The target is a type II toxin-antitoxin system RelE/ParE family toxin from Rothia.

Target sequence: MSKQRSLSRPVKSTEFSIVPVGRDVVKNWQDLKAVQANKLADAWDFLTNTPLQYHPERNYPLKGALGSSTVNGNVMDQWQYRNLSNGARIWFCVDEKQKRVYLTRVFTRHPNETK

Starting minibinder: DLAQLREYIRRLRRTERQYAATAALIARVKRELVRNRARQREQARTGLATRAEQAETARNIAEEAEALEMAENDLEEHVNTRAYYIELIIQVLQ

Predicted complex (target, then binder):
């Protein structure tokens, strides 16, 4: 019996790359991966394919002071992805021309949830 | 069909519960902000707090202010979500 190695998934030219730019984003991403890997994989698929597809519960622009963020010196619209468990959410900005999703914040649970 | 209508009504009711919970959270965070801002003013007035205590109060205020704005965003989105499911229900009933 031999064990075969899996092939890596090809990446389409239309897919967005995901780039962490905010404080603690990489750490919080790894924490999410440890506790809700399937939901985070769904988030990856969504953000790499249709990051600006509006859904009132799951993916929408933030408003007010949170509605923008400065990424690499550029003011960009900021969105919230919420199709995650335990009040987790991802804030991000999209550069459609360069096909990049900049992760500005990753929350592993609802901020300010009851103790 | 009837199954889809039941699902939209269930989601509408869930959204209404989420709205109520978010409104309660906003009220609580506003009270915490009032308390922590008063603590900050007292620390400035008396000069009795250590630098570490002052930094902790300032950090708590900043975190609560952001949480409040996040909760206000969530509340508005619950309003939008409610309107969305109401429209879907109307479409099914036509």
């Amino acid at each position: 019996m031999s064990k075969q190695r899996s092939l890596s998934r090809p990446v389409k030219s239309t897919e967005f790359s995901i780039v962490p730019v905010g404080r603690d984003v990489v750490k919080n991403w790894q924490d999410l991966k440890a506790v809700q890997a399937n939901k985070l994989a769904d988030a990856w698929d969504f953000l790499t394919n249709t990051p600006l597809q509006y859904h009132p519960e799951r993916n929408y622009p933030l408003k007010g002071a949170l509605g923008s963020s400065t990424v690499n010196g550029n003011v960009m619209d900021q969105w919230q992805y919420r199709n995650l468990s335990n009040g987790a959410r991802i804030w991000f900005c999209v550069d459609e021309k360069q096909k990049r999703v900049y992760l500005t914040r990753v929350f592993t649970r609802h901020p300010n949830e009851t103790k | 069909d009837l199954a889809q209508l039941r699902e939209y009504i269930r989601r509408l009711r869930r959204t209404e519960r989420q709205y109520a919970a978010t409104a309660a959270l906003i009220a609580r965070v506003k009270r915490e902000l009032v308390r922590n801002r008063a603590r900050q003013r007292e620390q400035a007035r008396t000069g009795l707090a250590t630098r570490a205590e002052q930094a902790e109060t300032a950090r708590n205020i900043a975190e609560e202010a952001e949480a409040l704005e996040m909760a206000e965003n969530d509340l508005e989105e619950h309003v939008n979500t409610r309107a969305y499911y109401i429209e879907l229900i109307i479409q099914v009933l036509q």

All structures and outcomes here are computed predictions, untested by experiment.

## Variant 1: N73F

N73F, in binder helix 2, is predicted to diminish binding sharply. The asparagine rests against target L62 and hydrogen-bonds to the backbone of K63. Phenylalanine is bulkier and cannot make that bond, which may be why the variant has no reliable placement. The starting sequence remains the working design.

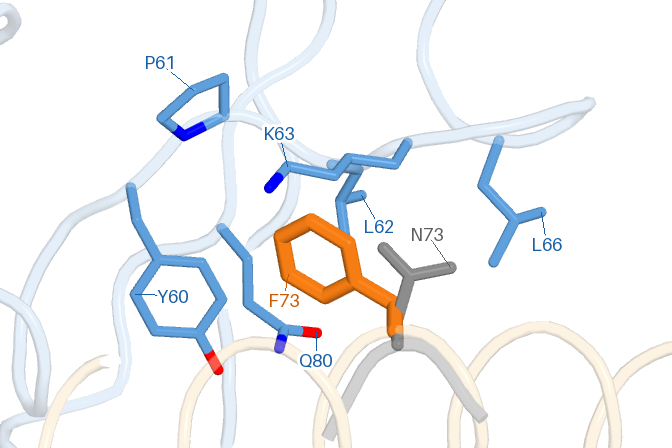
N73F laid onto the earlier pose, with the old side chain gray, the new one orange, and target residues including L62 and K63 blue. In every panel, a dashed line is a polar contact in that particular model; the text counts only contacts that most of the models share.

## Variant 2: E76R

E76R, also in helix 2, brings a large predicted loss. The glutamate forms a salt bridge with target K63, so arginine probably replaces attraction with repulsion. The variant's own contacts are too uncertain to read, and it is dropped.

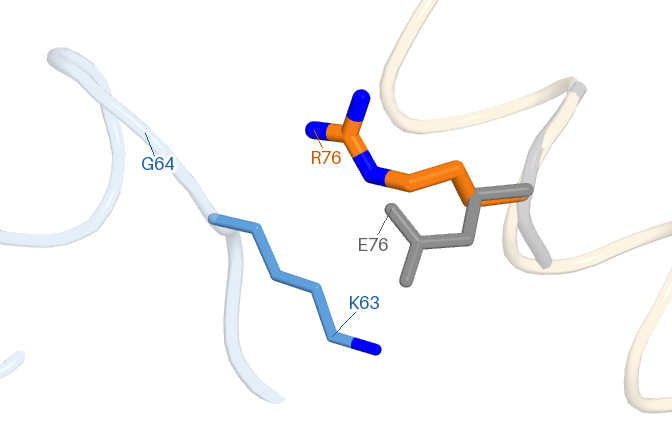
E76R laid onto the earlier pose, beside target K63 and G64.

## Variant 3: E32K/E63N

E32K/E63N, one mutation in each of helices 1 and 2, is computed to be favorable and becomes the working design. Neither glutamate had a steady partner. Binder K32 now just grazes target K115, binder N63 remains unengaged, and binder M70 loses contact with target R89. These contacts do not explain the gain.

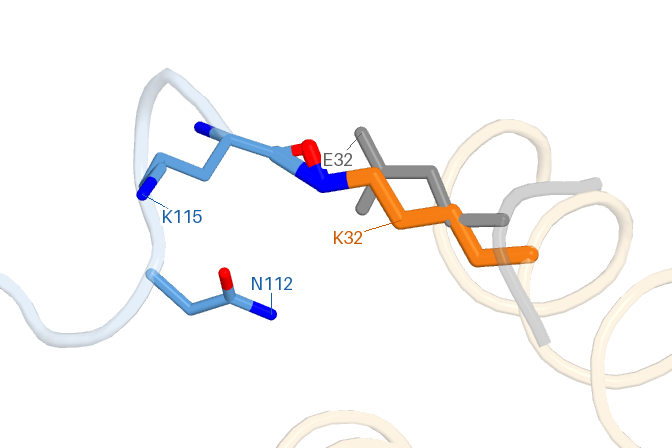
E32K with target N112 and K115.

## Variant 4: A67E

A67E, in helix 2, is predicted to boost binding and is kept. Alanine made no lasting contact, whereas the longer glutamate brushes target P111 and N112. Among other shifts, binder M70 trades target L66 for R89, and binder E76 loses its salt bridge. Reaching the target loop may help, though the contact is faint.

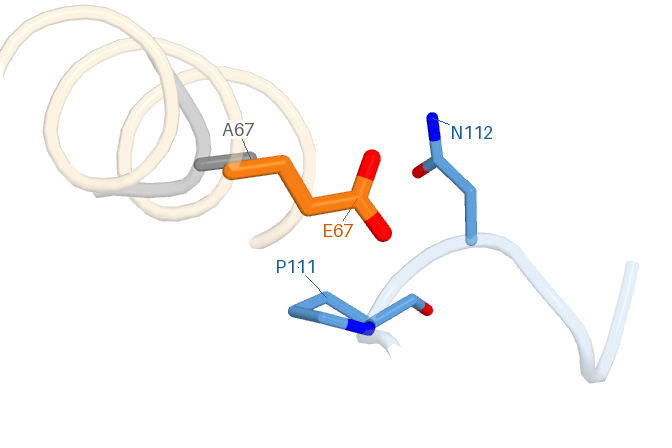
A67E beside target P111 and N112.

## Variant 5: L25S/N73V

L25S/N73V is predicted to be strongly deleterious and is discarded. Binder L25, in helix 1, only skims target H110, while binder N73 bonds to the backbone of target K63. No dependable complex emerges. Valine's inability to make that bond is a plausible cause, but the serine may contribute.

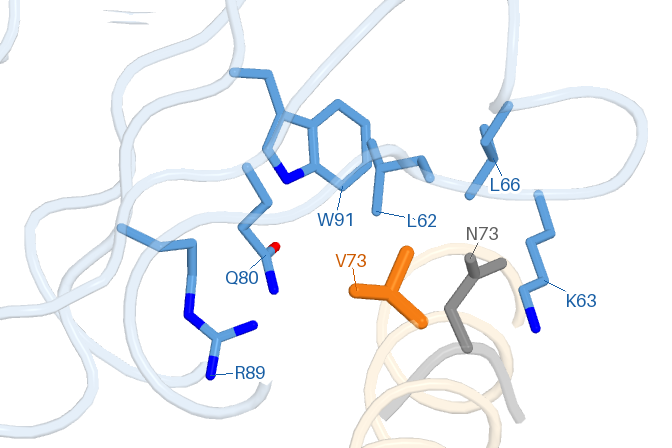
N73V among target L62, K63, L66 and Q80.

## Variant 6: M70W/E76D

A large predicted loss follows M70W/E76D in helix 2, so the working design stands. Binder M70 nestles among target R89, W91, F107 and P111, and binder E76 lies against target K63. Rigid tryptophan may not fit where flexible methionine does, but with paired mutations and an uncertain pose, the cause is unresolved.

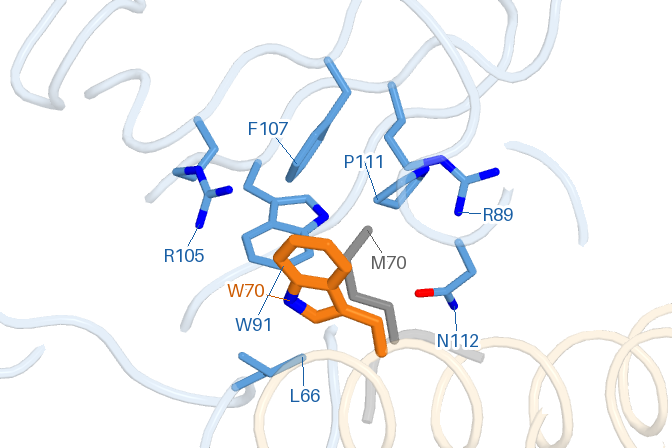
M70W among target R89, W91, F107 and P111.

## Variant 7: E77Y/Y85V

The helix 2 pair E77Y/Y85V is computed to be unfavorable and is set aside. At binder position 77, tyrosine gives up hydrogen bonds to target Y54 and the E57 backbone, and lies against E57, Y60 and R82. Position 85 swaps a faint contact with target P56 for one with E57. The binder shifts, perhaps to accommodate the new ring.

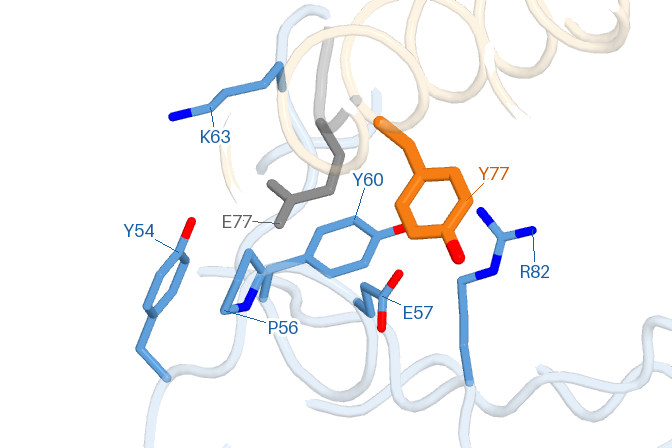
E77Y with target Y54, E57, Y60 and R82.

## Variant 8: N73L

N73L is predicted to diminish binding greatly and is not kept. Leucine is close to asparagine in size but lacks the amide that bonds to the backbone of target K63, and the binder has no clear placement. With phenylalanine and valine also faring badly, the likely requirement here is the hydrogen bond.

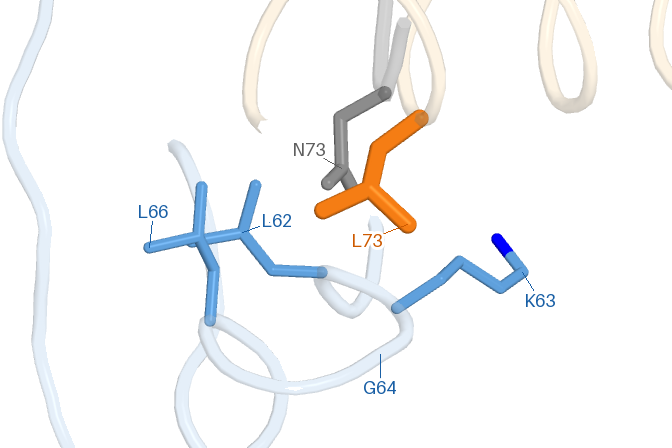
N73L laid onto the earlier pose, near target L62, K63 and G64.

## Variant 9: H78S

H78S, in helix 2, gives a predicted loss, so histidine stays. Both side chains hydrogen-bond to target E57, but only histidine also packs against it. Binder T81 loses its bond to that glutamate too, and binder M70 parts from target R89. The ring may help seat this stretch of helix.

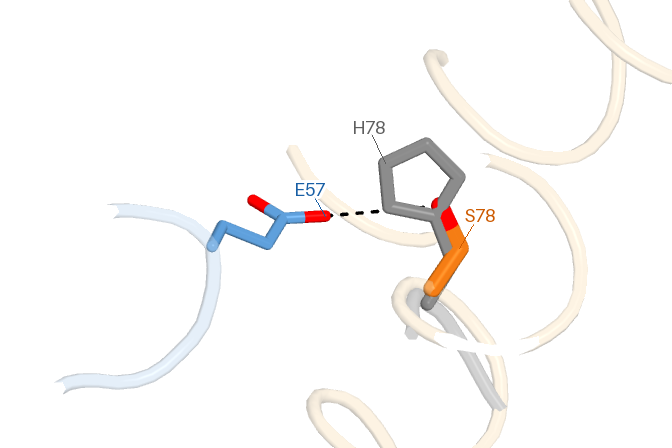
H78S beside target E57.

## Variant 10: E76A

E76A is predicted to be neutral, leaving the working design unchanged. In this background the glutamate leans on target K63 without a salt bridge, and alanine keeps only a trace of that contact. Compare E76R: the position appears to tolerate losing its negative charge far better than gaining a long, positive side chain.

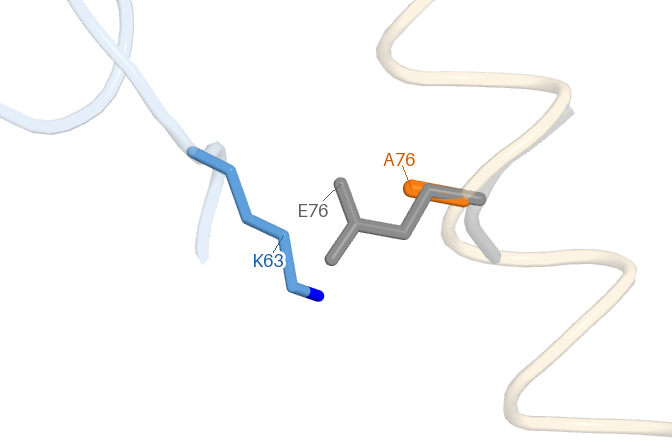
E76A beside target K63.

## Variant 11: E66R/E77I

E66R/E77I, in helix 2, is computed to be highly unfavorable and is dropped. It removes the salt bridge from binder E66 to target R105, along with the hydrogen bonds of binder E77, and yields no trustworthy pose. Arginine facing arginine suggests repulsion, although branched isoleucine could also fit poorly.

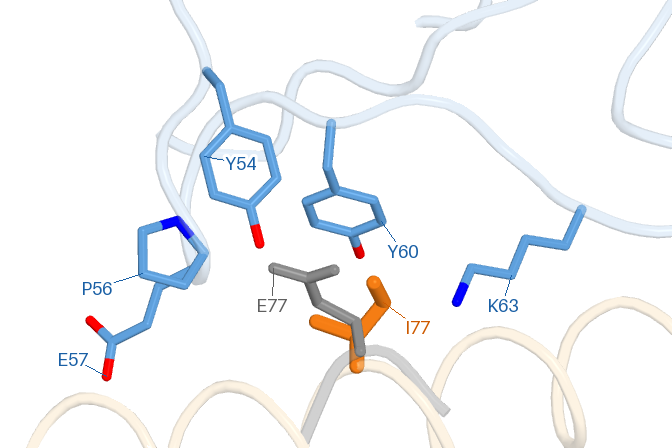
E77I among target Y54, E57 and Y60.

## Variant 12: E67H/E69V

Predicted binding is essentially unchanged by E67H/E69V, and this helix 2 pair is not carried forward. Histidine turns a glancing contact into packing and hydrogen bonds with target P111 and N112. Valine still meets target L66 but loses glutamate's bond to the A65 backbone. The effects may cancel, or both may be small.

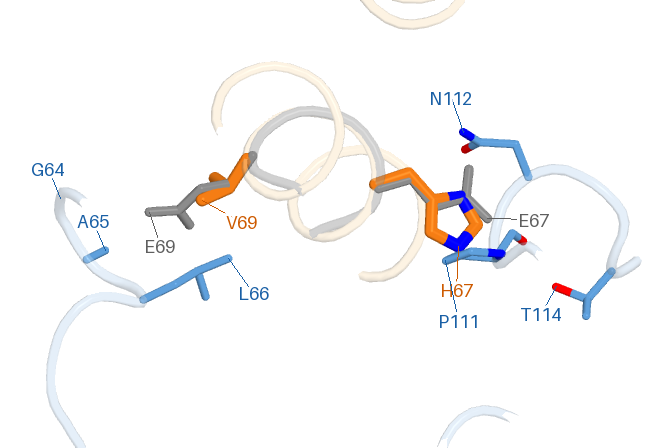
E67H/E69V with target A65, L66, P111 and N112.

## Variant 13: E64L/E66L

E64L/E66L, in helix 2, yields a predicted gain and joins the working design. Position 64, previously unengaged, now packs against target T114, while position 66 exchanges its salt bridge to target R105 for contact with W91. Binder K32 and R35 also gain backbone bonds to target T114 and K115, respectively. Added nonpolar contact may outweigh the lost charge pair, but neither leucine can be credited alone.

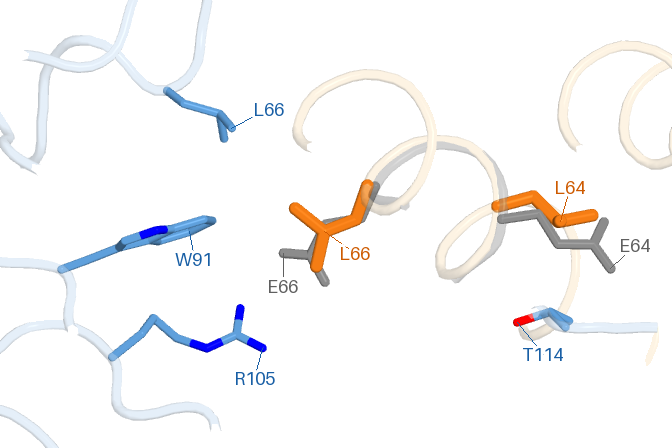
E64L/E66L with target W91, R105 and T114.

## Variant 14: E77A

E77A is predicted to be beneficial and is adopted. The glutamate bonded to target Y54 and the E57 backbone, but also sat near E57's negative charge. Alanine retains only the packing against target Y60. Meanwhile binder R14 gains a salt bridge to target E57, and binder D74 a hydrogen bond to target Q80. Relief of repulsion plausibly repays the lost bonds. Tyrosine and isoleucine also removed the charge, but were larger and came with other mutations.

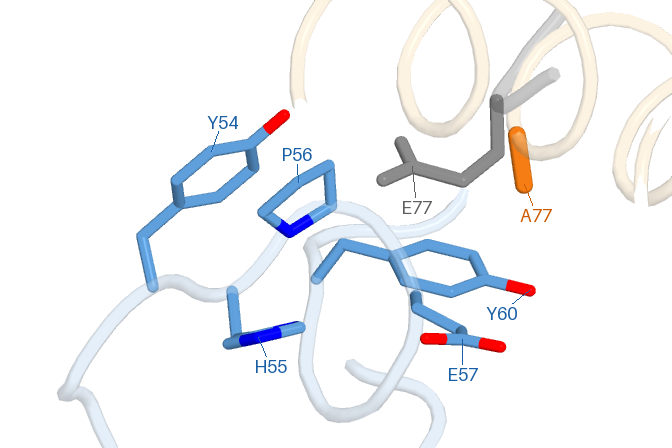
E77A with target Y54, E57 and Y60.

## Variant 15: N63Y/Y84D

N63Y/Y84D, in helix 2, is predicted to be deleterious and is rejected. Position 63 still only grazes target T114, and position 84 still meets target P56, though binder N60 loses contact with T114. The contacts explain little. Aspartate may be a poorer partner for proline than an aromatic ring is.

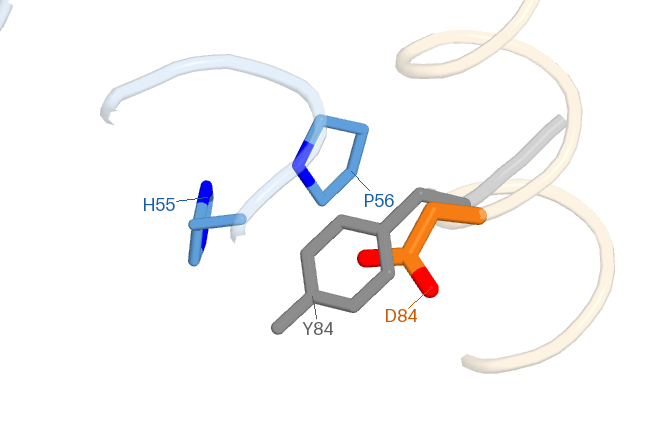
Y84D beside target H55 and P56.

## Variant 16: R14N/E69W

R14N/E69W is computed to be neutral, and the working design stays. In helix 1, asparagine gives up the salt bridge to target E57. In helix 2, tryptophan still lies against target A65 and L66 but loses the backbone bond. Both polar contacts may be dispensable, or the larger ring may compensate.

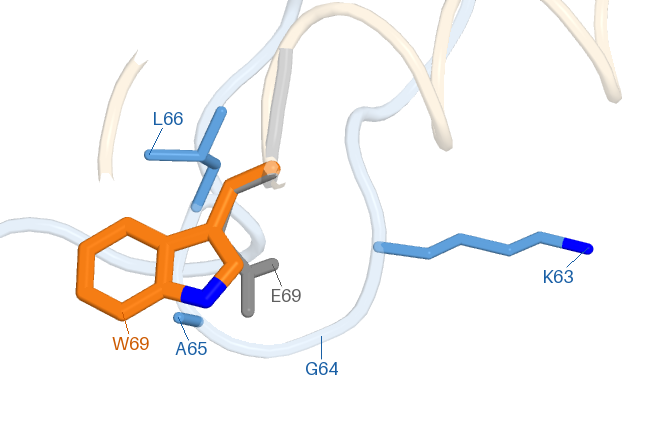
E69W beside target A65 and L66.

## The resulting design

The best design is variant 14, carrying E32K/E63N/E64L/E66L/A67E/E77A. It shows a large predicted gain over the start, with a confidently modelled interface.

Final sequence: DLAQLREYIRRLRRTERQYAATAALIARVKRKLVRNRARQREQARTGLATRAEQAETARNIANLALELEMAENDLEAHVNTRAYYIELIIQVLQ

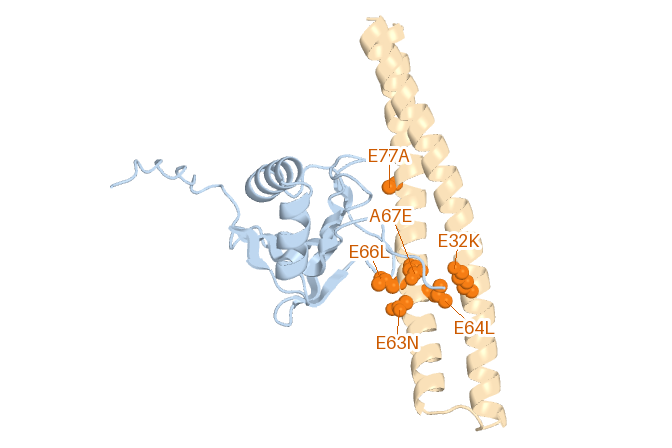
The final complex, with the target pale blue, the binder pale orange, and side chains that differ from the start as orange spheres.

## What the predictions favor

Helix 2 carries most of the interface. The clearest preference is for asparagine at binder position 73, bonding to the backbone of target K63. Nearby, binder M70 fits against target W91 and F107, and binder D74 pairs with target R82 and R89, although neither is tested alone. Histidine is preferred over serine at 78, and binder Y84 and Y85 cover target P56 and E57.

The predictions also favor a small, uncharged residue at 77 and leucines at 64 and 66, taken together. In the final model, binder K32, L64 and E67 engage the target's tail, E113 to K115, through a mix of packing and polar contacts. Position 69 appears permissive.

Avoid nonpolar replacements at 73, arginine at 76 facing target K63, and negative charge at 77 beside target E57. Paired mutations suggest, less firmly, avoiding arginine at 66, aspartate at 84 and bulky replacements at 70 or 77.